Researcher: The target, a putative restriction endonuclease domain-containing protein from Cyanophyceae, is: MVIISTQKLTFEEYLNYQGESGVCYELYRGNIIEMPTPTAIHIKICEFLVYQFRRFFAAHNLPLVAIVTAAVRTEENSCRVPDVVICTQSLWEQVGAQPGSAVLEFEEKPLLVIEVTSQNWRDDYIRKRAEYDLIDIPEYWIVDPNQPKIRVCSRPENEGSYSHQEFLPGQQVQSVQFAEFILSVNQVLCPPLVEDLIREEQAQLQQLEQQNQQLEQQVNAERQRGERLAQRLREMGIEMDTEL

The starting minibinder, 68 residues long, is: MFFDRVRALAKEFGVSLDEVYDVAYLYGMKKGKSYAEADDFAEEIVDNFDGDDDLFEDDDDLFDFLFN

This is the structural model for those sequences.
């Protein structure tokens, strides 16, 4: 945790904080915290997760969004910037309609928050976990490429404090809220490039289109054969009831 | 018994007293305490971290909040 100010800020002062360009900041009980520049693997994990959630939401026609770099207010003078935020599309549109920084206030509750561990990994397991539990976020993921594991926190029957389930390499991680959202832990912790996933999907779509064109050609050929047969029979003076 | 479990897990994970205070304070807030009551609660937990066990009755929810 890198604290860069000796004077505590209110939440409103944090919203107007003018720091270094391209640097993200969190607020913890009035202290400005500079977020470290992410590693390449951290970025790849985040891009993979966002891609997979967005594909899932689109495929199931769910009105949900996956967002990066959105802030979440956790206490009066605390504000975290999780790696991935899942919320409703309507909530995100409400946030976007307001001027200023993209911050989810206490009444603007995400459905799922994901942290990918980095050098400040202790906070993901301790302080941030407790903060997200306090504001009743129903599901929290800690994606830890260094231990390695994925911890999924939730509250059984929406009561009490978080409990968790851990998923190890070789296993599949499953969302509590989205039972059909299942990912390989190996892929999450060492993901392929999203560009390669898109190319694979496009290749599969092209193959299906070719198969459909071949099937259409077969149907047309059989229809033409049937028409020629019917014409020959008419020329021989034979009348047939044929389906149109 | 409670503080024995807290000390064992804190040693395993290397949790600091500042971390215990911060999380215990949030537990107080989650349970509807005022700011002053949550502060007093967190201070009591930290003050008894090295002290007498059994000041707190077994509270699985509190333990889960501190360490899960």
């Amino acid at each position: 945790m890198v604290i860069i100010s000796t004077q505590k800020l209110t939440f409103e002062e944090y919203l107007n904080y003018q720091g270094e360009s391209g640097v993200c900041y969190e607020l913890y009980r009035g202290n400005i915290i500079e977020m470290p520049t992410p590693t390449a693997i951290h970025i790849k994990i985040c891009e993979f997760l966002v891609y997979q959630f967005r594909r899932f939401f689109a495929a199931h026609n769910l009105p949900l969004v996956a967002i990066v770099t959105a802030a979440v207010r956790t206490e009066e003078n605390s504000c975290r910037v999780p790696d991935v935020v899942i919320c409703t599309q309507s909530l995100w549109e409400q946030v976007g309609a307001q001027p200023g920084s993209a911050v989810l206030e206490f009444e603007e509750k995400p459905l799922l928050v994901i942290e990918v561990t980095s050098q400040n990994w202790r906070d993901d397991y301790i302080r941030k976990r407790a903060e997200y539990d306090l504001i009743d976020i129903p599901e929290y993921w800690i994606v830890d490429p260094n231990q390695p594991k994925i911890r999924v926190c939730s509250r059984p029957e929406n009561e009490g404090s978080y409990s968790h389930q851990e998923f190890l390499p070789g296993q599949q991680v499953q969302s509590v809220q989205f039972a059909e959202f299942i990912l390989s832990v190996n892929q999450v912790l060492c993901p392929p490039l999203v560009e390669d996933l898109i190319r694979e999907e496009q290749a599969q779509l092209q193959q299906l289109e070719q198969q459909n064109q071949q099937l259409e050609q077969q149907v047309n050929a059989e229809r033409q054969r049937g028409e020629r047969l019917a014409q020959r029979l008419r020329e021989m003076g034979i009348e047939m009831d044929t389906e149109l | 018994m409670f503080f024995d479990r807290v000390r064992a897990l804190a040693k395993e994970f290397g949790v600091s007293l500042d971390e215990v205070y911060d999380v215990a304070y949030l537990y107080g807030m989650k349970k509807g305490k005022s700011y002053a009551e949550a502060d007093d609660f967190a201070e009591e937990i930290v003050d008894n971290f090295d002290g007498d066990d059994d000041l707190f009755e077994d509270d699985d929810d509190l333990f889960d909040f501190l360490f899960n």

Where does it sit?

Modeller: Against a target helical face bearing R122, I126, R127, A130, D133 and L134, flanked by Y28, R29, E75 and S161. All structures and binding effects here are computed, not measured.

Researcher: The first step is F13L/D22W/Y25Q/D64S. Binder D22 pairs with target R29 and R127 and hydrogen-bonds Y28, Y25 rests on R29, and the others only graze the target. Is binding increased, decreased or unchanged?

Modeller: Sharply decreased, by prediction, with no reliable pose. Replacing an acid between arginines with bulky tryptophan is a plausible cause.

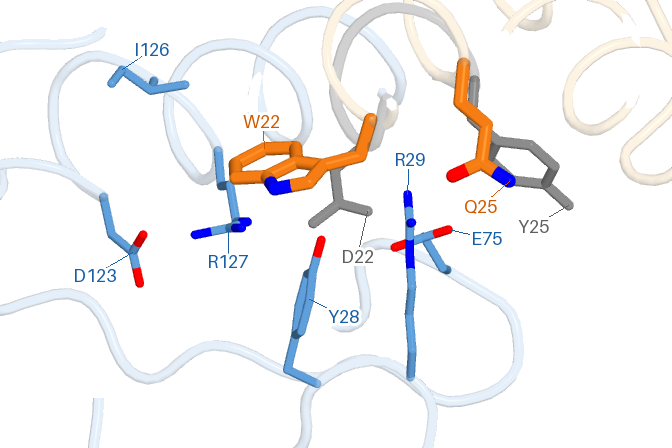
D22W and Y25Q near target Y28, R29 and R127, with old side chains gray, new ones orange and target residues blue. Each close-up shows one of several predicted models, with close polar atoms joined by dashes; a bond that most other predictions lack is treated as absent in the text.

Researcher: Next is Y25K/F65Y. Besides Y25 on target R29, binder F65 lies against A130, D133 and S161. How does affinity change?

Modeller: The model lowers it. K25 puts positive charge beside target R29, and Y65 keeps no stable contact, perhaps because its hydroxyl fits poorly.

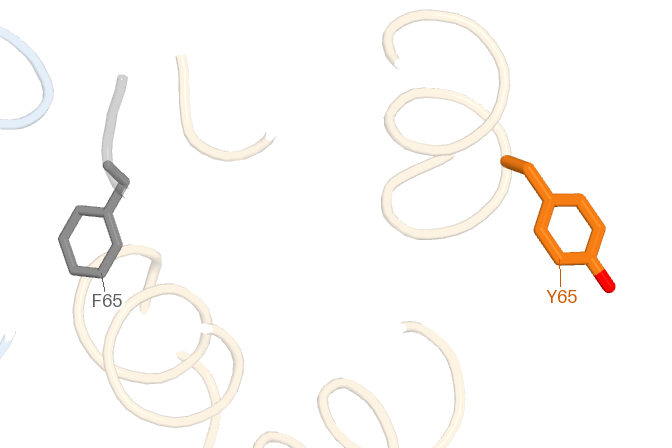
F65Y, with no target residue close enough to draw.

Researcher: Does E19R/M29R/F65M/N68Y lose affinity? Binder E19 pairs with target R122 and R127, M29 brushes L134, F65 covers A130, and N68 hydrogen-bonds H164.

Modeller: Yes, the predicted loss is large, and no dependable pose emerges. Reversing E19's charge beside arginines may be repulsive.

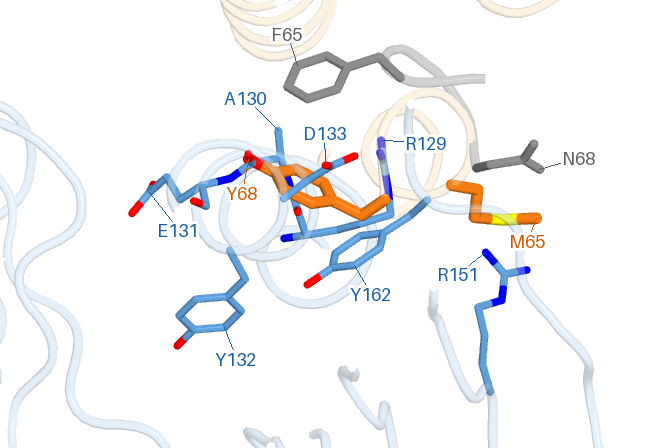
F65M and N68Y near target R129, A130 and D133.

Researcher: Does S16T/E19K/L26I/L66K impair binding? Binder S16 skims target R122, E19 pairs with it, L26 contacts E75, A130 and E131, and L66's backbone bonds to R129.

Modeller: Yes, severely in the model, leaving the pose uncertain. Positive charge at 19 is again a suspect, though not isolated.

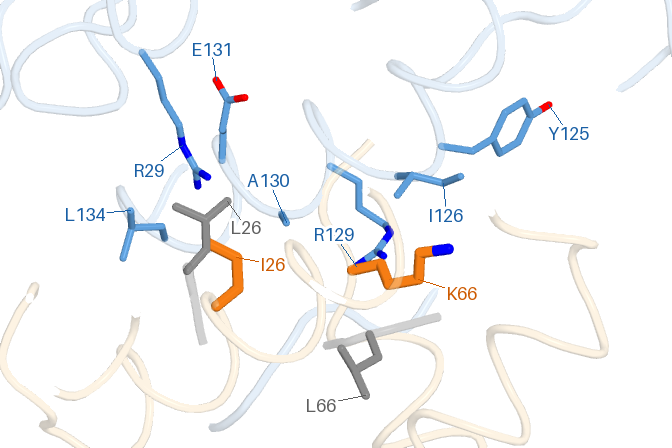
L26I and L66K near target R129, A130 and L134.

Researcher: Classify V15M/Y25R/Y35E/F56V. Binder V15 grazes target R122 and I126, Y25 lies on R29, Y35 hydrogen-bonds E76, and F56 has no regular partner.

Modeller: Predicted binding increases, making this the incumbent. In a shifted pose, M15 meets target I126, while R25 lies along R29 and pairs with E75. That salt bridge, which K25 lacked, may offset the repulsion. E35 and V56 hold no contact, and binder F13 gains target Y125.

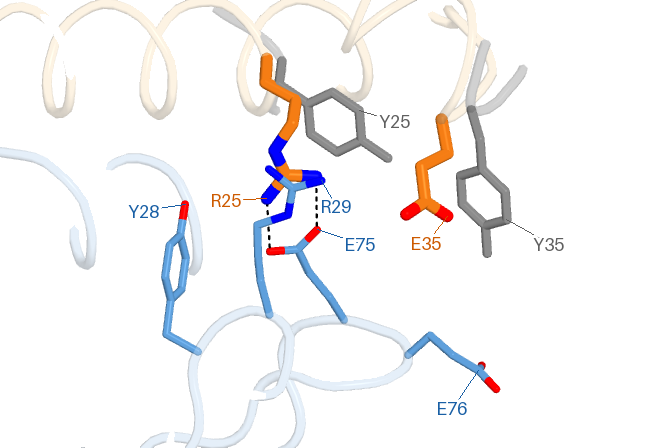
Y25R and Y35E near target R29, E75 and E76.

Researcher: What does E19D/R25Y do to affinity? Binder E19 now touches target R122 and I126, and R25 touches R29 and E75.

Modeller: It is expected to fall. The pose moves, the shorter D19 trades target R122 for R127, and Y25 cannot form the E75 salt bridge. Either could be responsible.

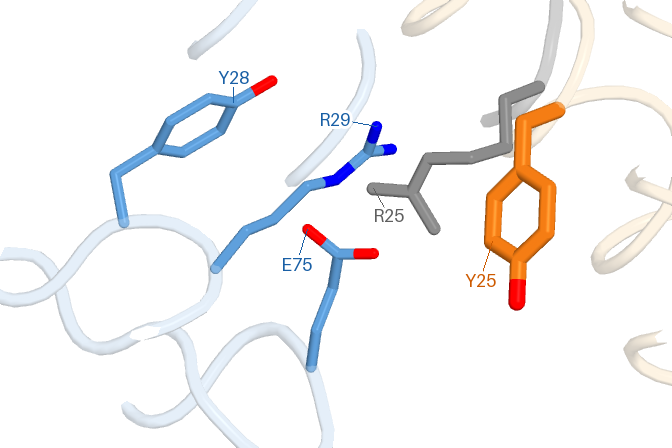
R25Y near target Y28, R29 and E75.

Researcher: Is affinity lost with R5E/E12D/F13A/D22Q? Binder R5 bonds to target Y162's backbone, E12 pairs with R151, F13 nestles against W121, Y125 and I126, and D22 engages Y28 and R127.

Modeller: Yes, a large loss is predicted. E5, D12 and A13 all disengage. Q22 keeps its hydrogen bond to target Y28 but not the R127 salt bridge. Lost packing and charge pairing probably add up.

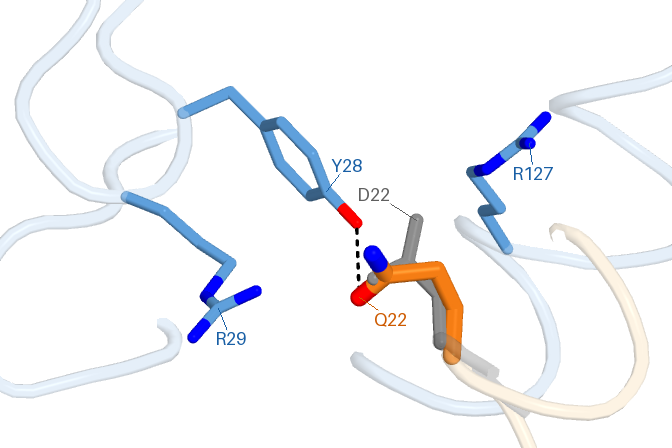
D22Q near target Y28, R29 and R127.

Researcher: Does V6L/Y27F harm binding? Binder V6 has no target partner, while Y27 contacts target A130 and S161 and hydrogen-bonds D133.

Modeller: No, modelled binding improves, and both changes are kept. L6 remains uninvolved and F27 merely brushes target S161, though binder K30 gains a bond to G160's backbone. The contacts don't clearly explain the gain.

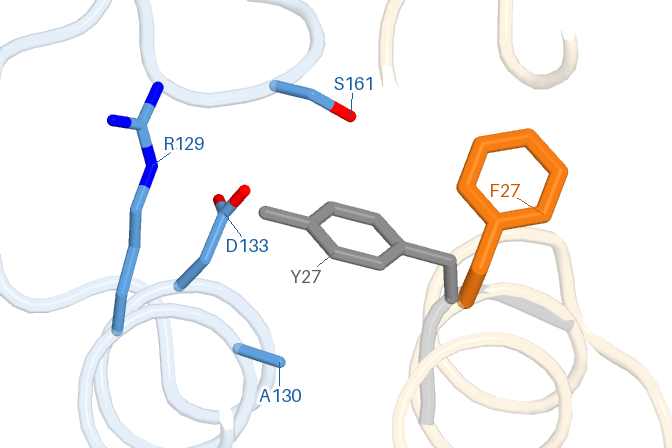
Y27F near target A130, D133 and S161.

Researcher: How would you classify G14A/D22S/L26F/K30I? Binder G14's backbone bonds to target R122, D22 engages Y28 and R127, L26 covers A130 and E131, and K30 pairs with D133 and D136.

Modeller: As a steep predicted decrease, without a trustworthy pose. Removing charge partners at both 22 and 30 is a likely contributor.

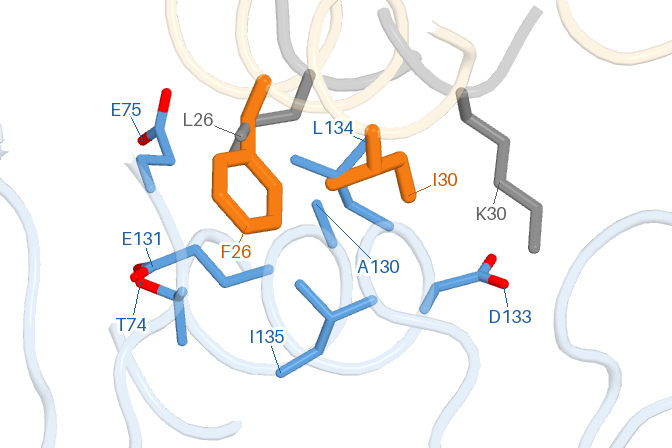
K30I and L26F near target A130, D133 and L134.

Researcher: How does F13L/G14N/D18E/L26Y affect affinity? Binder F13 contacts target W121, Y125 and I126, G14 bonds to R122, D18 skims R127, and L26 covers A130 and E131.

Modeller: It lowers the predicted affinity. Y26 reaches further and hydrogen-bonds target E75, but L13 loses W121, N14 loses the R122 bond, and E18 adds little. Extra contacts at 26 apparently don't compensate.

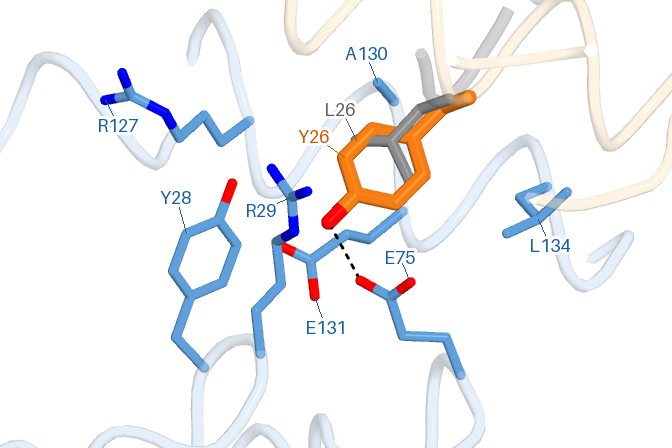
L26Y near target Y28, E75, A130 and L134.

Researcher: Does F13E/D18E/D22T/K30G give up affinity? Binder F13 sits on the target's W121 patch, D18 and D22 face R127, and K30 holds D133 and D136.

Modeller: Yes, a great deal, as computed. E13 pairs with target R151 and E18 with R127, but T22 and G30 hardly reach the target. The new salt bridges seem poor substitutes for the old.

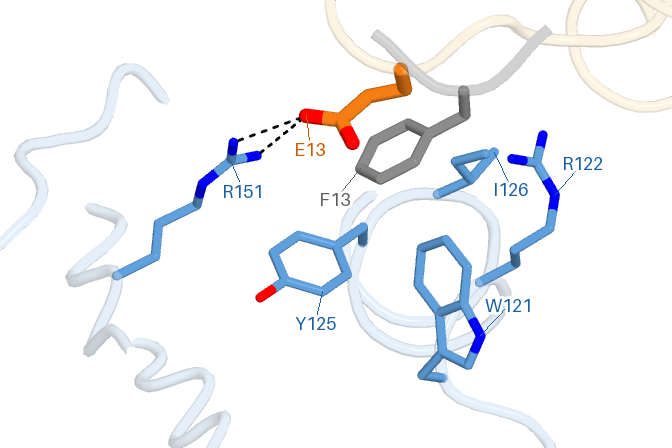
F13E near target Y125, I126 and R151.

Researcher: Is binding impaired by F13Y/R25Y/F27Y/V56F? Binder F13 contacts target W121, Y125 and I126, R25 pairs with E75, F27 brushes S161, and V56 has no partner.

Modeller: Yes, heavily, by prediction. The pose shifts, and Y13 hydrogen-bonds target R151 but leaves W121 and I126. Y25 loses the E75 bridge, while Y27 and F56 hold nothing. Those three reverse earlier changes, so Y13 can't be singled out.

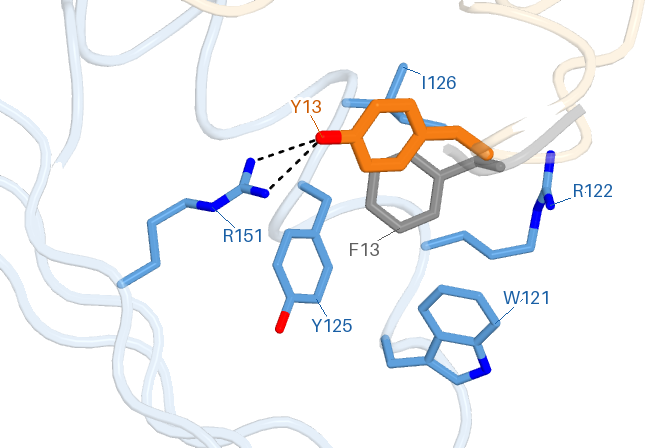
F13Y near target W121, Y125 and R151.

Researcher: Does L26I/D39E increase, decrease or preserve binding? Binder L26 covers target A130 and E131, and D39 pairs with R29.

Modeller: The model has it decrease. I26 adds target L134 and E39 keeps R29, so the local contacts don't explain it. Farther away, binder E12 loses its bridges to target K149 and R151.

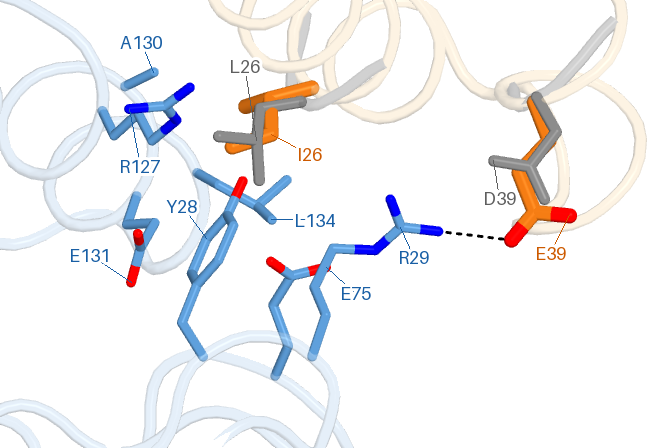
L26I and D39E near target R29, A130 and L134.

Researcher: What happens to affinity with F13Y/E19R/R25Q/K30A? Binder F13 lies on the target's W121 patch, while E19, R25 and K30 pair with target R122, E75 and D133, respectively.

Modeller: Predicted affinity drops sharply, and no convincing pose remains. Disrupting these complementary charges together probably explains it.

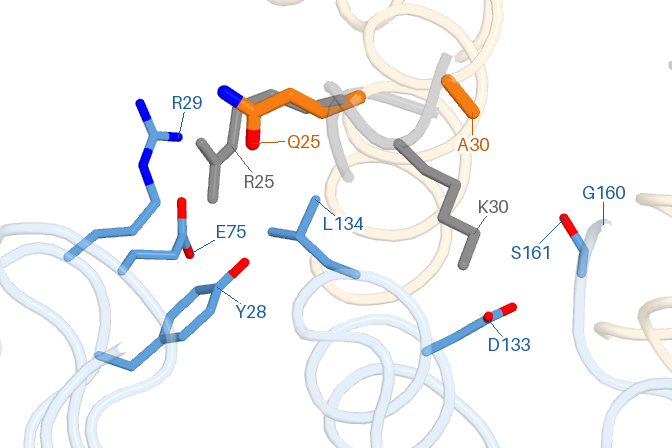
K30A and R25Q near target R29, E75 and D133.

Researcher: Does V20I/L26I/L55D/D64N lose affinity? Only binder L26 steadily touches the target, at A130 and E131.

Modeller: No, it gains predicted affinity and becomes the incumbent. I26 sits on target A130 and L134, and binder V23 and F65 gain A130, although E12 loses its bridges. Since L26I also appeared in poorer variants, the other changes may matter despite making no contact, perhaps through the binder's fold.

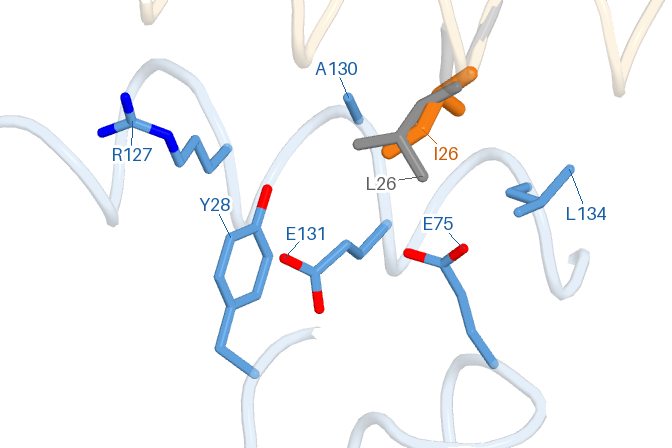
L26I near target A130, E131 and L134.

Researcher: Does D4E/D39E weaken binding? Binder D4 has no partner, and D39 pairs with target R29.

Modeller: No, modelled binding is about the same, so the incumbent stays. E4 remains free and E39 keeps the salt bridge, suggesting either acid serves.

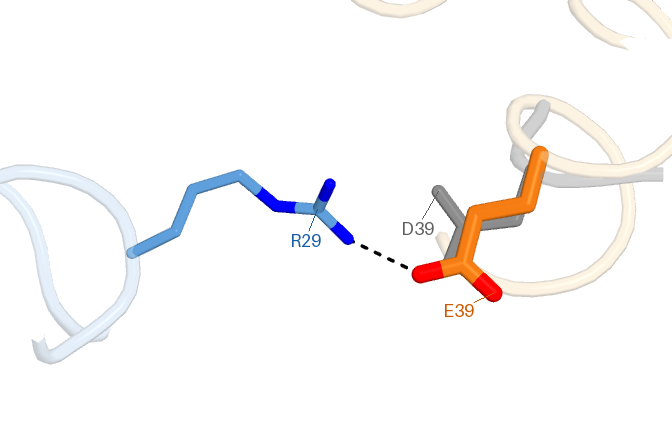
D39E beside target R29.

Researcher: Which design is best overall?

Modeller: The one combining V15M/Y25R/Y35E/F56V, V6L/Y27F and V20I/L26I/L55D/D64N. It has a confident interface and is predicted to bind far better than the start: MFFDRLRALAKEFGMSLDEIYDVARIFGMKKGKSEAEADDFAEEIVDNFDGDDDDVEDDDDLFNFLFN

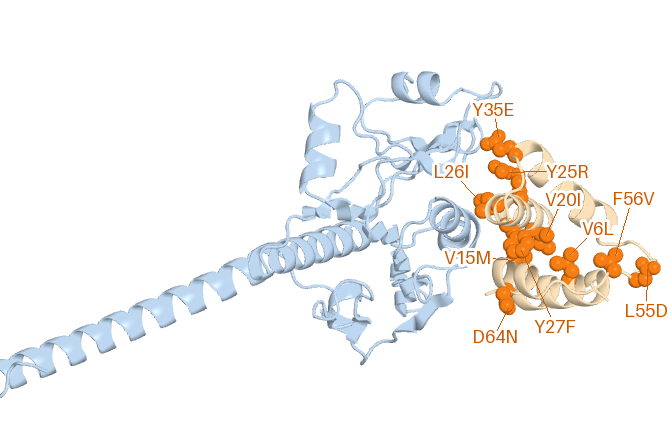
The final complex, target pale blue and binder pale orange, with side chains differing from the start as orange spheres.

Researcher: What does this target want from a binder?

Modeller: The predictions favor complementary charges around a nonpolar patch. Binder E19 faces target R122, D22 engages Y28, R29 and R127, and an acid at 39 meets R29. Binder R25 reaches target E75, and K30 holds D133. Nonpolar V23, I26, M29 and F65 cover target I126, A130 and L134, while G14's backbone and N68 add hydrogen bonds.

The predictions disfavor positive charge at 19, losing the charges at 22 or 30, and tyrosine in place of R25. Every variant replacing F13 also fares worse, although it is not among the final contacts. These changes all came in groups, so each position's role is an inference, and extra contacts alone do not ensure better predicted binding.